# Tuning a nanobody against an ArsR family regulator

The target is an ArsR family transcriptional regulator from Thermococci, or possibly one domain of it: MHFALPESAEKVLEILEASGALSSRELSLKSRMPERTIRYALRILKEKGFVEEIYLLGDTRKRRYKLKAARDALCFV

The binder starts as this nanobody: QVQLQESGGGLVQAGGSLRLSCAVSGIPSDDYFAYWYRQAPGKQRELVAIILDSGRTNYADSAKGRFTISRDNTKNTVYLQMDNLKPEDTAVYYCNADDEDGDYWGQGTQVTVSS

This is the structural model for those sequences.
Amino acid sequence: MHFALPESAEKVLEILEASGALSSRELSLKSRMPERTIRYALRILKEKGFVEEIYLLGDTRKRRYKLKAARDALCFV
Amino acid sequence: QVQLQESGGGLVQAGGSLRLSCAVSGIPSDDYFAYWYRQAPGKQRELVAIILDSGRTNYADSAKGRFTISRDNTKNTVYLQMDNLKPEDTAVYYCNADDEDGDYWGQGTQVTVSS
């Protein structure tokens, strides 16, 4: 049910906190990490309940990821 | 063309062991992250174990200490060693490989653990 949080996932959380909803490709560009590394981080974050998938209207082939609202309230300073 | 083929499932008594195999073709052996998922009847598919192209691993809490994911790059094969099996481990187990171009799924292999 819970996995250890990799360093790549911490970076993804930071970027999503700063930028809002992003695709795995956008996260890859902003983080300078390979897209498969981003997808690994996102799988872990989804399993932990920190992020959710959303789809933009008119672009059903591409996913965006954003922090869950309850997860935002638990963010540490 | 990428293909994943799982094997090694079967019926085993509680406390027993199985080793699942996932033979991968169409992707170089050091060019993908591999995942094992499982799905019990009526439940959502859940992630169990992860191995990166570097060999680093990560496990679900339910798998830690009992399951070991590994890979043999010379055979391009990913393994899941499952020890101390429990009836709640009964599920179809799926192999998944994720490379730069996309992700690929095997057909699944049934694991049944009886008491």
């Amino acid at each position: 049910m819970h996995f250890a949080l990799p360093e790549s996932a911490e970076k993804v959380l930071e970027i999503l906190e700063a930028s809002g909803a992003l695709s795995s490709r956008e996260l890859s560009l902003k983080s300078r990490m390979p897209e498969r590394t981003i997808r690994y981080a996102l799988r872990i974050l989804k399993e932990k309940g920190f992020v959710e998938e959303i789809y933009l209207l008119g672009d059903t082939r591409k996913r965006r990821y954003k922090l869950k609202a309850a997860r935002d309230a638990l963010c540490f300073v | 063309q990428v293909q994943l083929q799982e094997s090694g499932g079967g019926l085993v008594q509680a406390g027993g062991s199985l080793r699942l195999s996932c033979a991968v073709s169409g992707i170089p052996s050091d060019d993908y992250f591999a995942y094992w998922y499982r799905q019990a009847p009526g439940k959502q598919r859940e992630l169990v174990a992860i191995i990166l192209d570097s060999g680093r691993t990560n496990y679900a809490d339910s798998a830690k200490g009992r399951f070991t994911i590994s890979r043999d790059n010379t055979k391009n094969t990913v393994y899941l060693q499952m020890d101390n099996l429990k009836p709640e481990d009964t599920a179809v187990y799926y192999c998944n490989a994720d490379d730069e171009d996309g992700d690929y799924w095997g057909q699944g292999t049934q694991v049944t653990v009886s008491s």

The site centers on a helical stretch of the target carrying R36, R39, Y40, R43 and E47, together with H2 and F3 near its N-terminus. Residues are numbered sequentially along each chain, without an antibody numbering scheme. All structures and binding outcomes here are computed, and none has been measured. Each variant is built on the template, meaning the best design so far.

1. Does the I50→Y variant outperform the starting design? No, it is predicted to bind far worse. In the template, I50 of CDR2 rests against the target's F3, Y40 and I44. Tyrosine is longer and ends in a polar hydroxyl, so it may not fit this hydrophobic patch. The variant has no reliable modelled pose, and isoleucine stays.

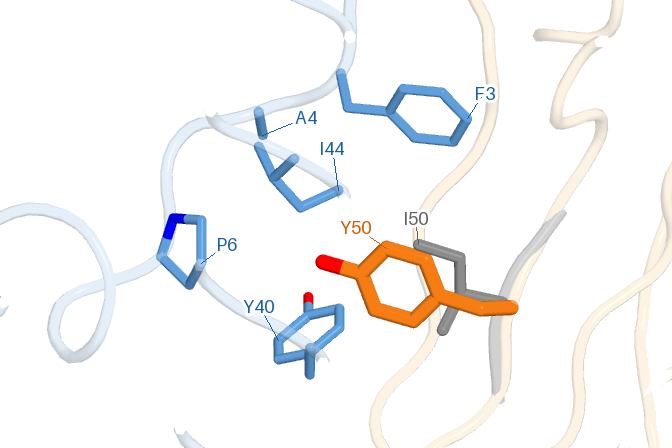
I50→Y laid onto the template's pose, with the old side chain in gray, the new one in orange and target residues, including F3, Y40 and I44, in blue. Each close-up shows one of several predicted models, with close polar atoms joined by dashes; the text counts only contacts that most of the models share.

2. What happens to binding in the D31→S/Y35→F/D53→S variant? It is predicted to fall sharply, so the template stands. In CDR1, D31 only grazes target R36, while Y35 lies against target Y40 and R43. D53, in CDR2, forms a salt bridge with target R36. Losing that charge is a plausible cause, but with no dependable pose, it cannot be separated from the loss of D31's charge or Y35's hydroxyl.

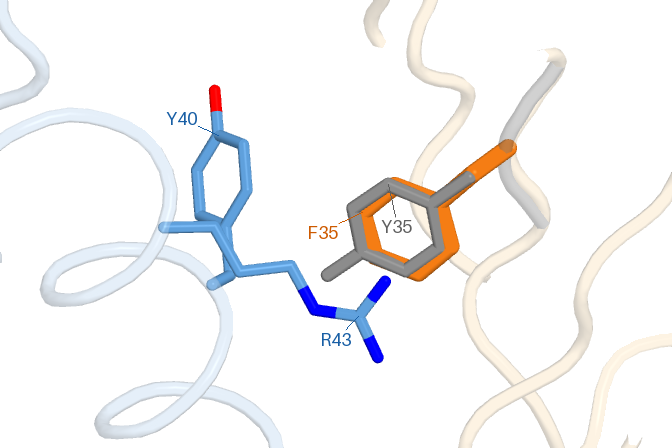
Y35→F overlaid on the template's pose, beside target Y40 and R43.

3. How does F33→M/D98→Q/D103→G change affinity for the target? It lowers the predicted affinity, and the variant is dropped. F33 in CDR1 sits against target R36 and Y40. In CDR3, D98 pairs with target R39 and R43, and D103 with R43 as well. The new binding geometry is uncertain, but removing an aromatic ring and both acids probably leaves a poorer match for these arginines.

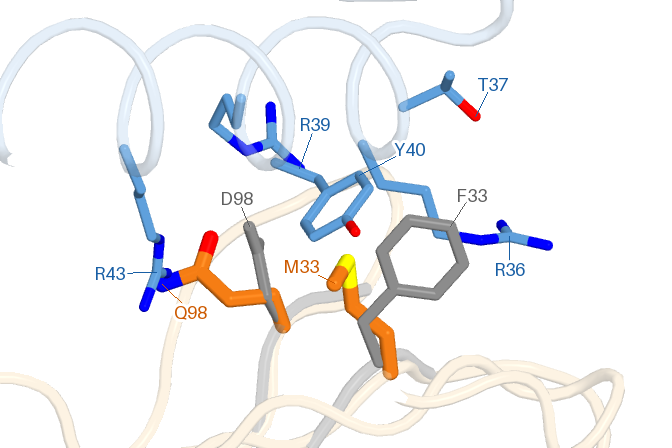
D98→Q and F33→M on the template's pose, with target R36, R39, Y40 and R43.

4. Would the nanobody bind better or worse after L52→D? Worse, according to the prediction, so leucine is kept. L52 in CDR2 leans on the ring of target Y40. An acid might look attractive at a site so rich in arginine, but aspartate offers little nonpolar surface and is costly to shield from water. That may explain the result, though the variant cannot be placed with confidence.

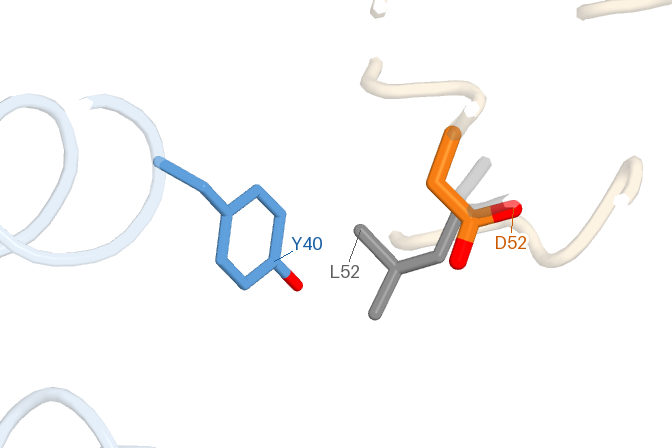
L52→D beside target Y40.

5. Does the D30→N/E100→R/D103→E variant hold the target more tightly? Seemingly yes: its predicted grip improves, and it becomes the template. Binder position 30, in CDR1, has no steady contact before or after. In CDR3, E100→R gives up a salt bridge to target R36 and puts a positive charge near target R25. E103 keeps the bridge to target R43, although it lies near the target's acidic E53. Elsewhere, framework Y37 gains packing and a hydrogen bond with target E47, while contacts with target I44 and the backbone of H2 and A4 disappear. This mixed exchange does not clearly explain the gain, and no single mutation can take the credit.

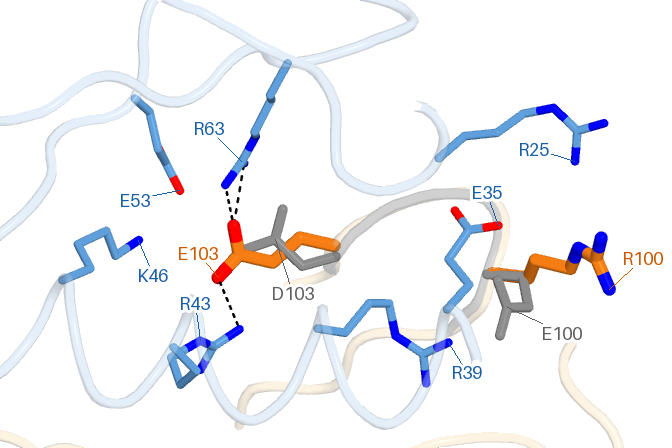
D103→E and E100→R, with the old binder laid onto the new pose, near target R25, E35, R43, K46 and E53.

6. Is the F33→N variant a stronger binder than this new template? No, it is predicted to be much weaker and is set aside. The CDR1 phenylalanine offers a broad, flat face to target R36 and Y40. Small, polar asparagine probably cannot replace that surface, and no convincing bound arrangement emerges.

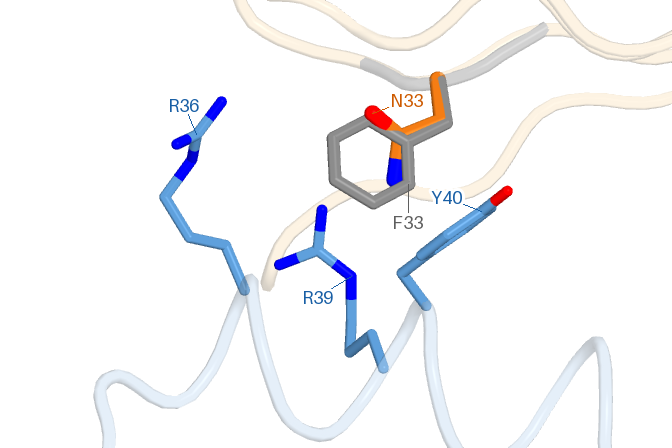
F33→N superimposed on the template's pose, with target R36, R39 and Y40.

7. What does Y59→N do to binding? Predicted binding stays about where it is, and the template is unchanged. Y59 in CDR2 only brushes target H2 and F3, and asparagine still brushes F3. The ring appears to contribute little at this edge of the interface.

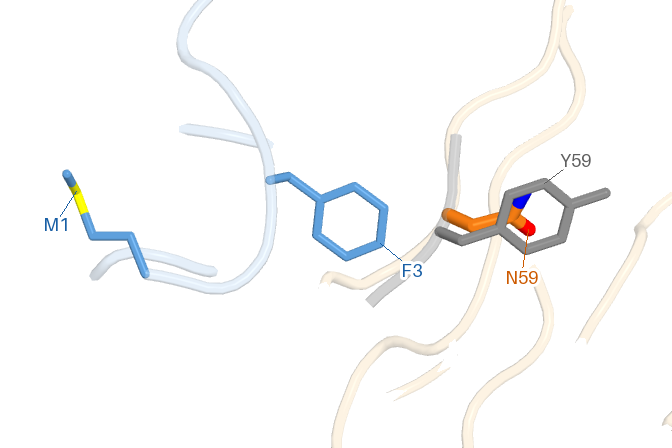
Y59→N near target M1 and F3.

8. How does affinity respond to D98→M? The computed affinity drops steeply, so aspartate stays. In the current template, this CDR3 residue forms a salt bridge with target R43. Methionine has no charge to pair with the arginine, and the variant finds no trustworthy pose. As a lone mutation, it points to the value of this acid more directly than variant 3 does.

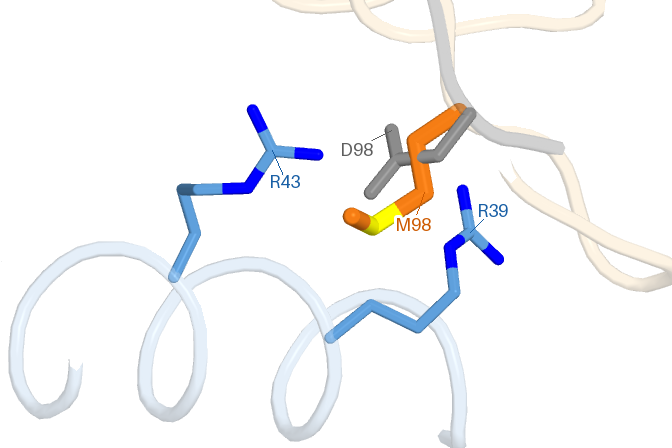
D98→M placed on the template's pose, next to target R39 and R43.

9. Would binding be better or worse after F33→L/D53→P/Y59→F? Far worse in the prediction, and none of the three is kept. Leucine removes the CDR1 ring that meets target R36 and Y40. Proline removes the CDR2 salt bridge to target R36 and also restricts the loop's backbone. Binder position 59 hardly reaches the target and has already tolerated asparagine, so the other two are likelier culprits, though there is no reliable pose to check.

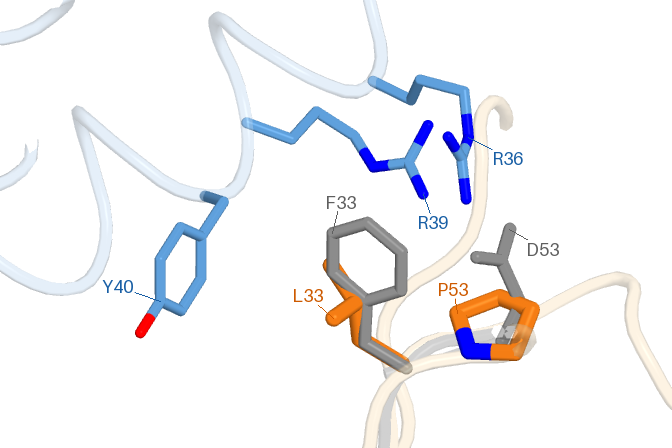
F33→L and D53→P on the template's pose, with target R36, R39 and Y40.

10. Does the D53→I variant grip the target more firmly? Seemingly not: its modelled grip loosens greatly, and the template stands. Isoleucine cannot keep the salt bridge from CDR2 to target R36, and how the variant would sit is unclear. Every variant lacking D53 has fared badly, and this single mutation suggests that losing the aspartate is damaging in itself.

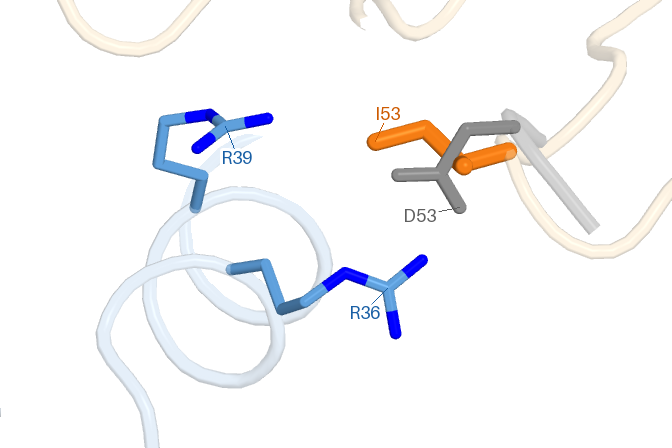
D53→I overlaid on the template's pose, near target R36 and R39.

11. Does the S54→D variant outperform the template? Yes, it is predicted to bind better and is carried forward. S54 in CDR2 scarcely reaches target R36, whereas aspartate presses against it and forms a salt bridge alongside that of binder D53. Binder L52 also settles against this arginine, and framework D61 regains its backbone hydrogen bond with target H2. The added acid likely suits R36 well enough to outweigh the binder's own R56, whose positive charge now sits nearby.

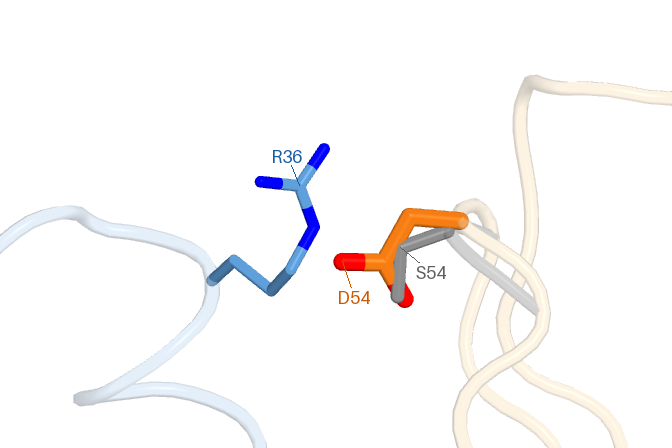
S54→D beside target R36, with the old binder laid onto the new pose.

12. What happens to binding with F33→W/R56→Y/N96→W? It is expected to fall a long way, so the variant is discarded. In CDR1, W33 keeps the phenylalanine's current contacts with target R36 and R39 and adds Y40. In CDR2, Y56 trades the like charge near target R36 for packing against Y40. In CDR3, however, N96 loses its hydrogen bond to target R43, and tryptophan finds no steady partner. Binder Y37 also lets go of target E47, and binder L52 of target R36, although new polar contacts form elsewhere. The bulky rings may shift the fit unfavorably, but the contacts alone do not explain so large a loss.

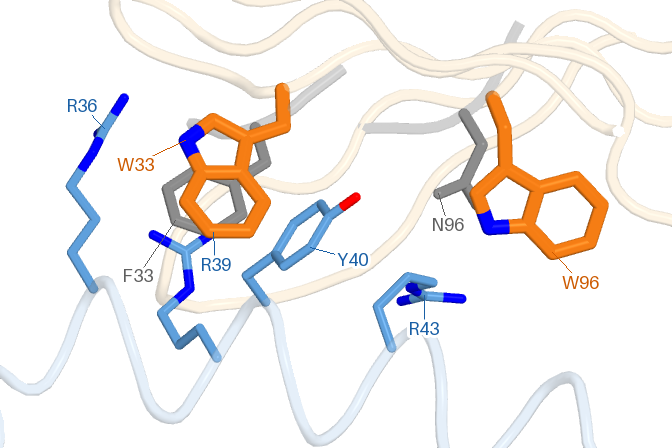
F33→W and N96→W with target R36, R39, Y40 and R43.

13. How does Y59→T change affinity? It raises the predicted affinity, giving a new template. Threonine only skims target F3, much as asparagine does at this CDR2 position in variant 7, so local contacts do not explain the gain. Over in CDR3, D98 gains a salt bridge to target R39 and R100 packs against target E35, while D99 loses a backbone hydrogen bond to target R63. Threonine's branched side chain favors extended backbones and might subtly reseat the binder, though asparagine was tried on a different template.

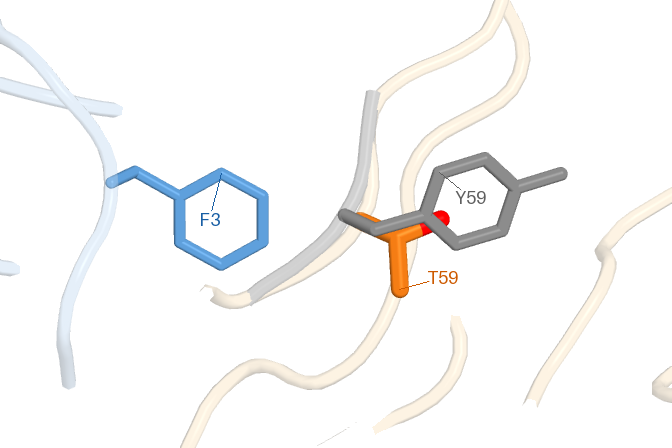
Y59→T beside target F3.

14. Would the nanobody bind better or worse with R100→W? Worse, by the computed result, so arginine remains. Despite lying near target R25 and R39, this CDR3 arginine now packs against target E35, forms a salt bridge with it, and makes a backbone hydrogen bond to target R63. Tryptophan keeps only the packing. The polar interactions seem to be worth more than relief from the nearby positive charges.

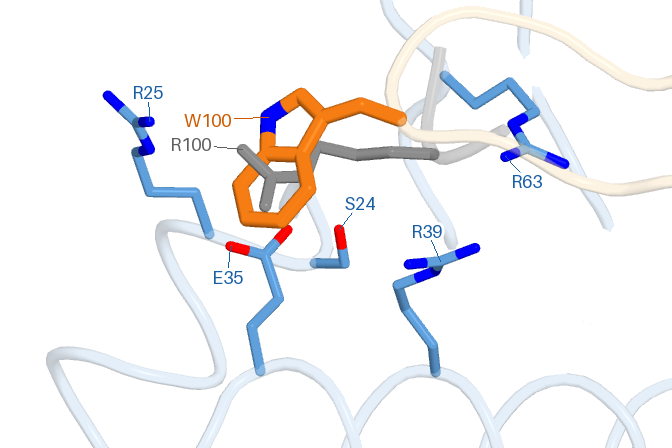
R100→W among target R25, E35, R39 and R63.

15. Does the I50→E variant hold on more tightly? No, its predicted hold is far weaker, and it is not kept. I50 in CDR2 still nestles against target F3 and Y40, where glutamate would probably bury a charge with no partner. No clear pose emerges. Taken with I50→Y, this suggests a spot that needs a side chain both compact and nonpolar.

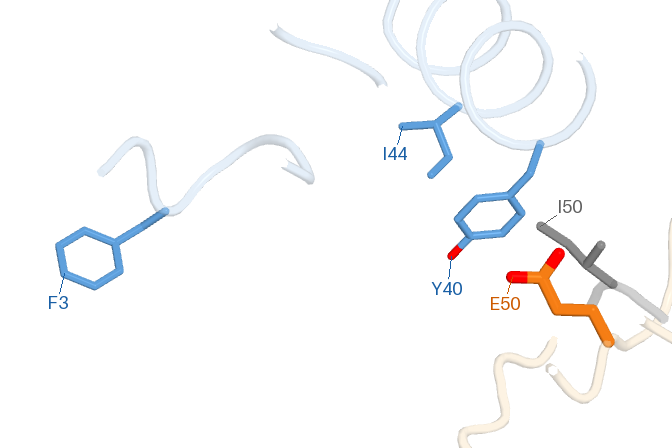
I50→E with target F3, Y40 and I44.

16. Is the D101→E variant an improvement on the template? No, the two are predicted to be on par, and aspartate stays. D101 in CDR3 makes only glancing contact with target T60, R61 and R63, and glutamate does much the same with T60 and R61. Binder R100 loses its packing against target E35 at no evident cost. A slightly longer acid seems to matter little at this rim.

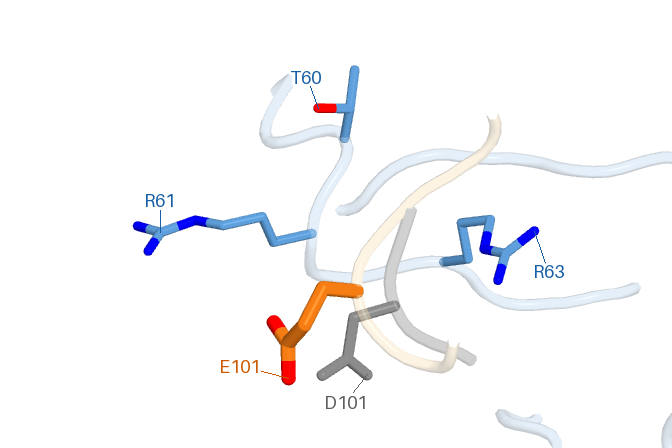
D101→E near target T60, R61 and R63.

17. What happens to binding in the Y35→K variant? It is predicted to drop sharply, leaving the template as it is. Y35 in CDR1 lies against target R43. Lysine removes the ring and would bring a positive charge up to that arginine. Either effect could be responsible, and the variant's pose is too uncertain to tell them apart.

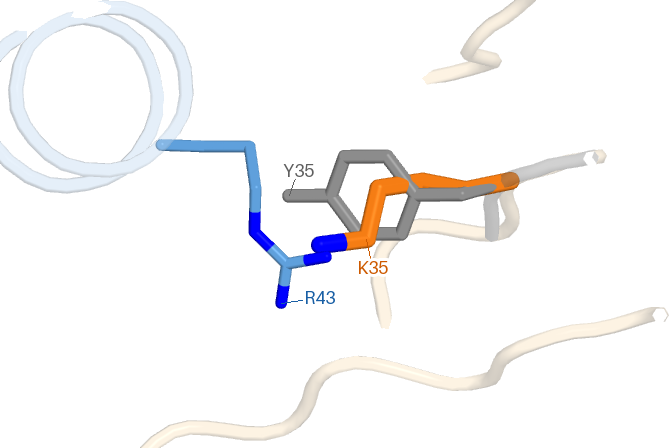
Y35→K laid onto the template's pose, beside target R43.

The best design overall is variant 13, which carries D30→N/S54→D/Y59→T/E100→R/D103→E. It is predicted to bind far better than the starting nanobody, with moderate confidence in the modelled interface.

Its sequence is: QVQLQESGGGLVQAGGSLRLSCAVSGIPSNDYFAYWYRQAPGKQRELVAIILDDGRTNTADSAKGRFTISRDNTKNTVYLQMDNLKPEDTAVYYCNADDRDGEYWGQGTQVTVSS

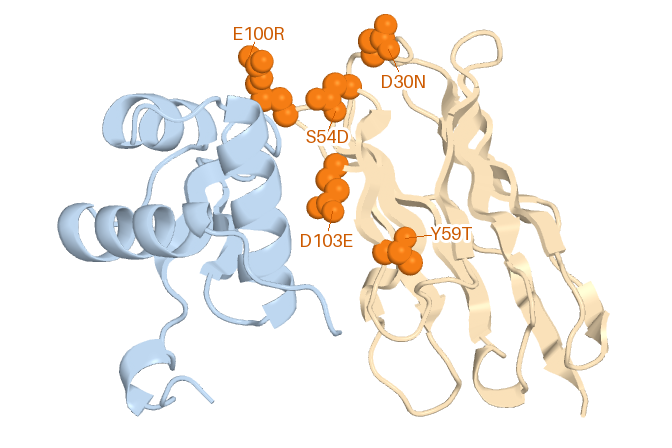
The whole final complex, with the target in pale blue, the binder in pale orange and the side chains that differ from the start as orange spheres.

The predictions favor a binder that meets this target's arginines with well-placed acids. Binder D53 and D54 pair with target R36, binder D98 reaches target R39, R43 and R63, and binder E103 bridges to target R43 and K46. Binder Y37 and N96 add hydrogen bonds to target R43, though neither is tested alone. Near target E35 the pairing reverses, and arginine at binder position 100 does better than tryptophan.

The predictions also favor keeping the nonpolar contacts among those charges: aromatic rings at binder positions 33 and 35 against the target's arginines, leucine at 52, and a compact isoleucine at 50 against target F3 and Y40. Binder positions 59 and 101 are more forgiving, with threonine the preferred residue tried at 59. The changes to avoid are removing the acids at binder positions 53 or 98, giving up the ring at 33, putting lysine at 35 or an acid at 50 or 52, and crowding the interface with larger rings.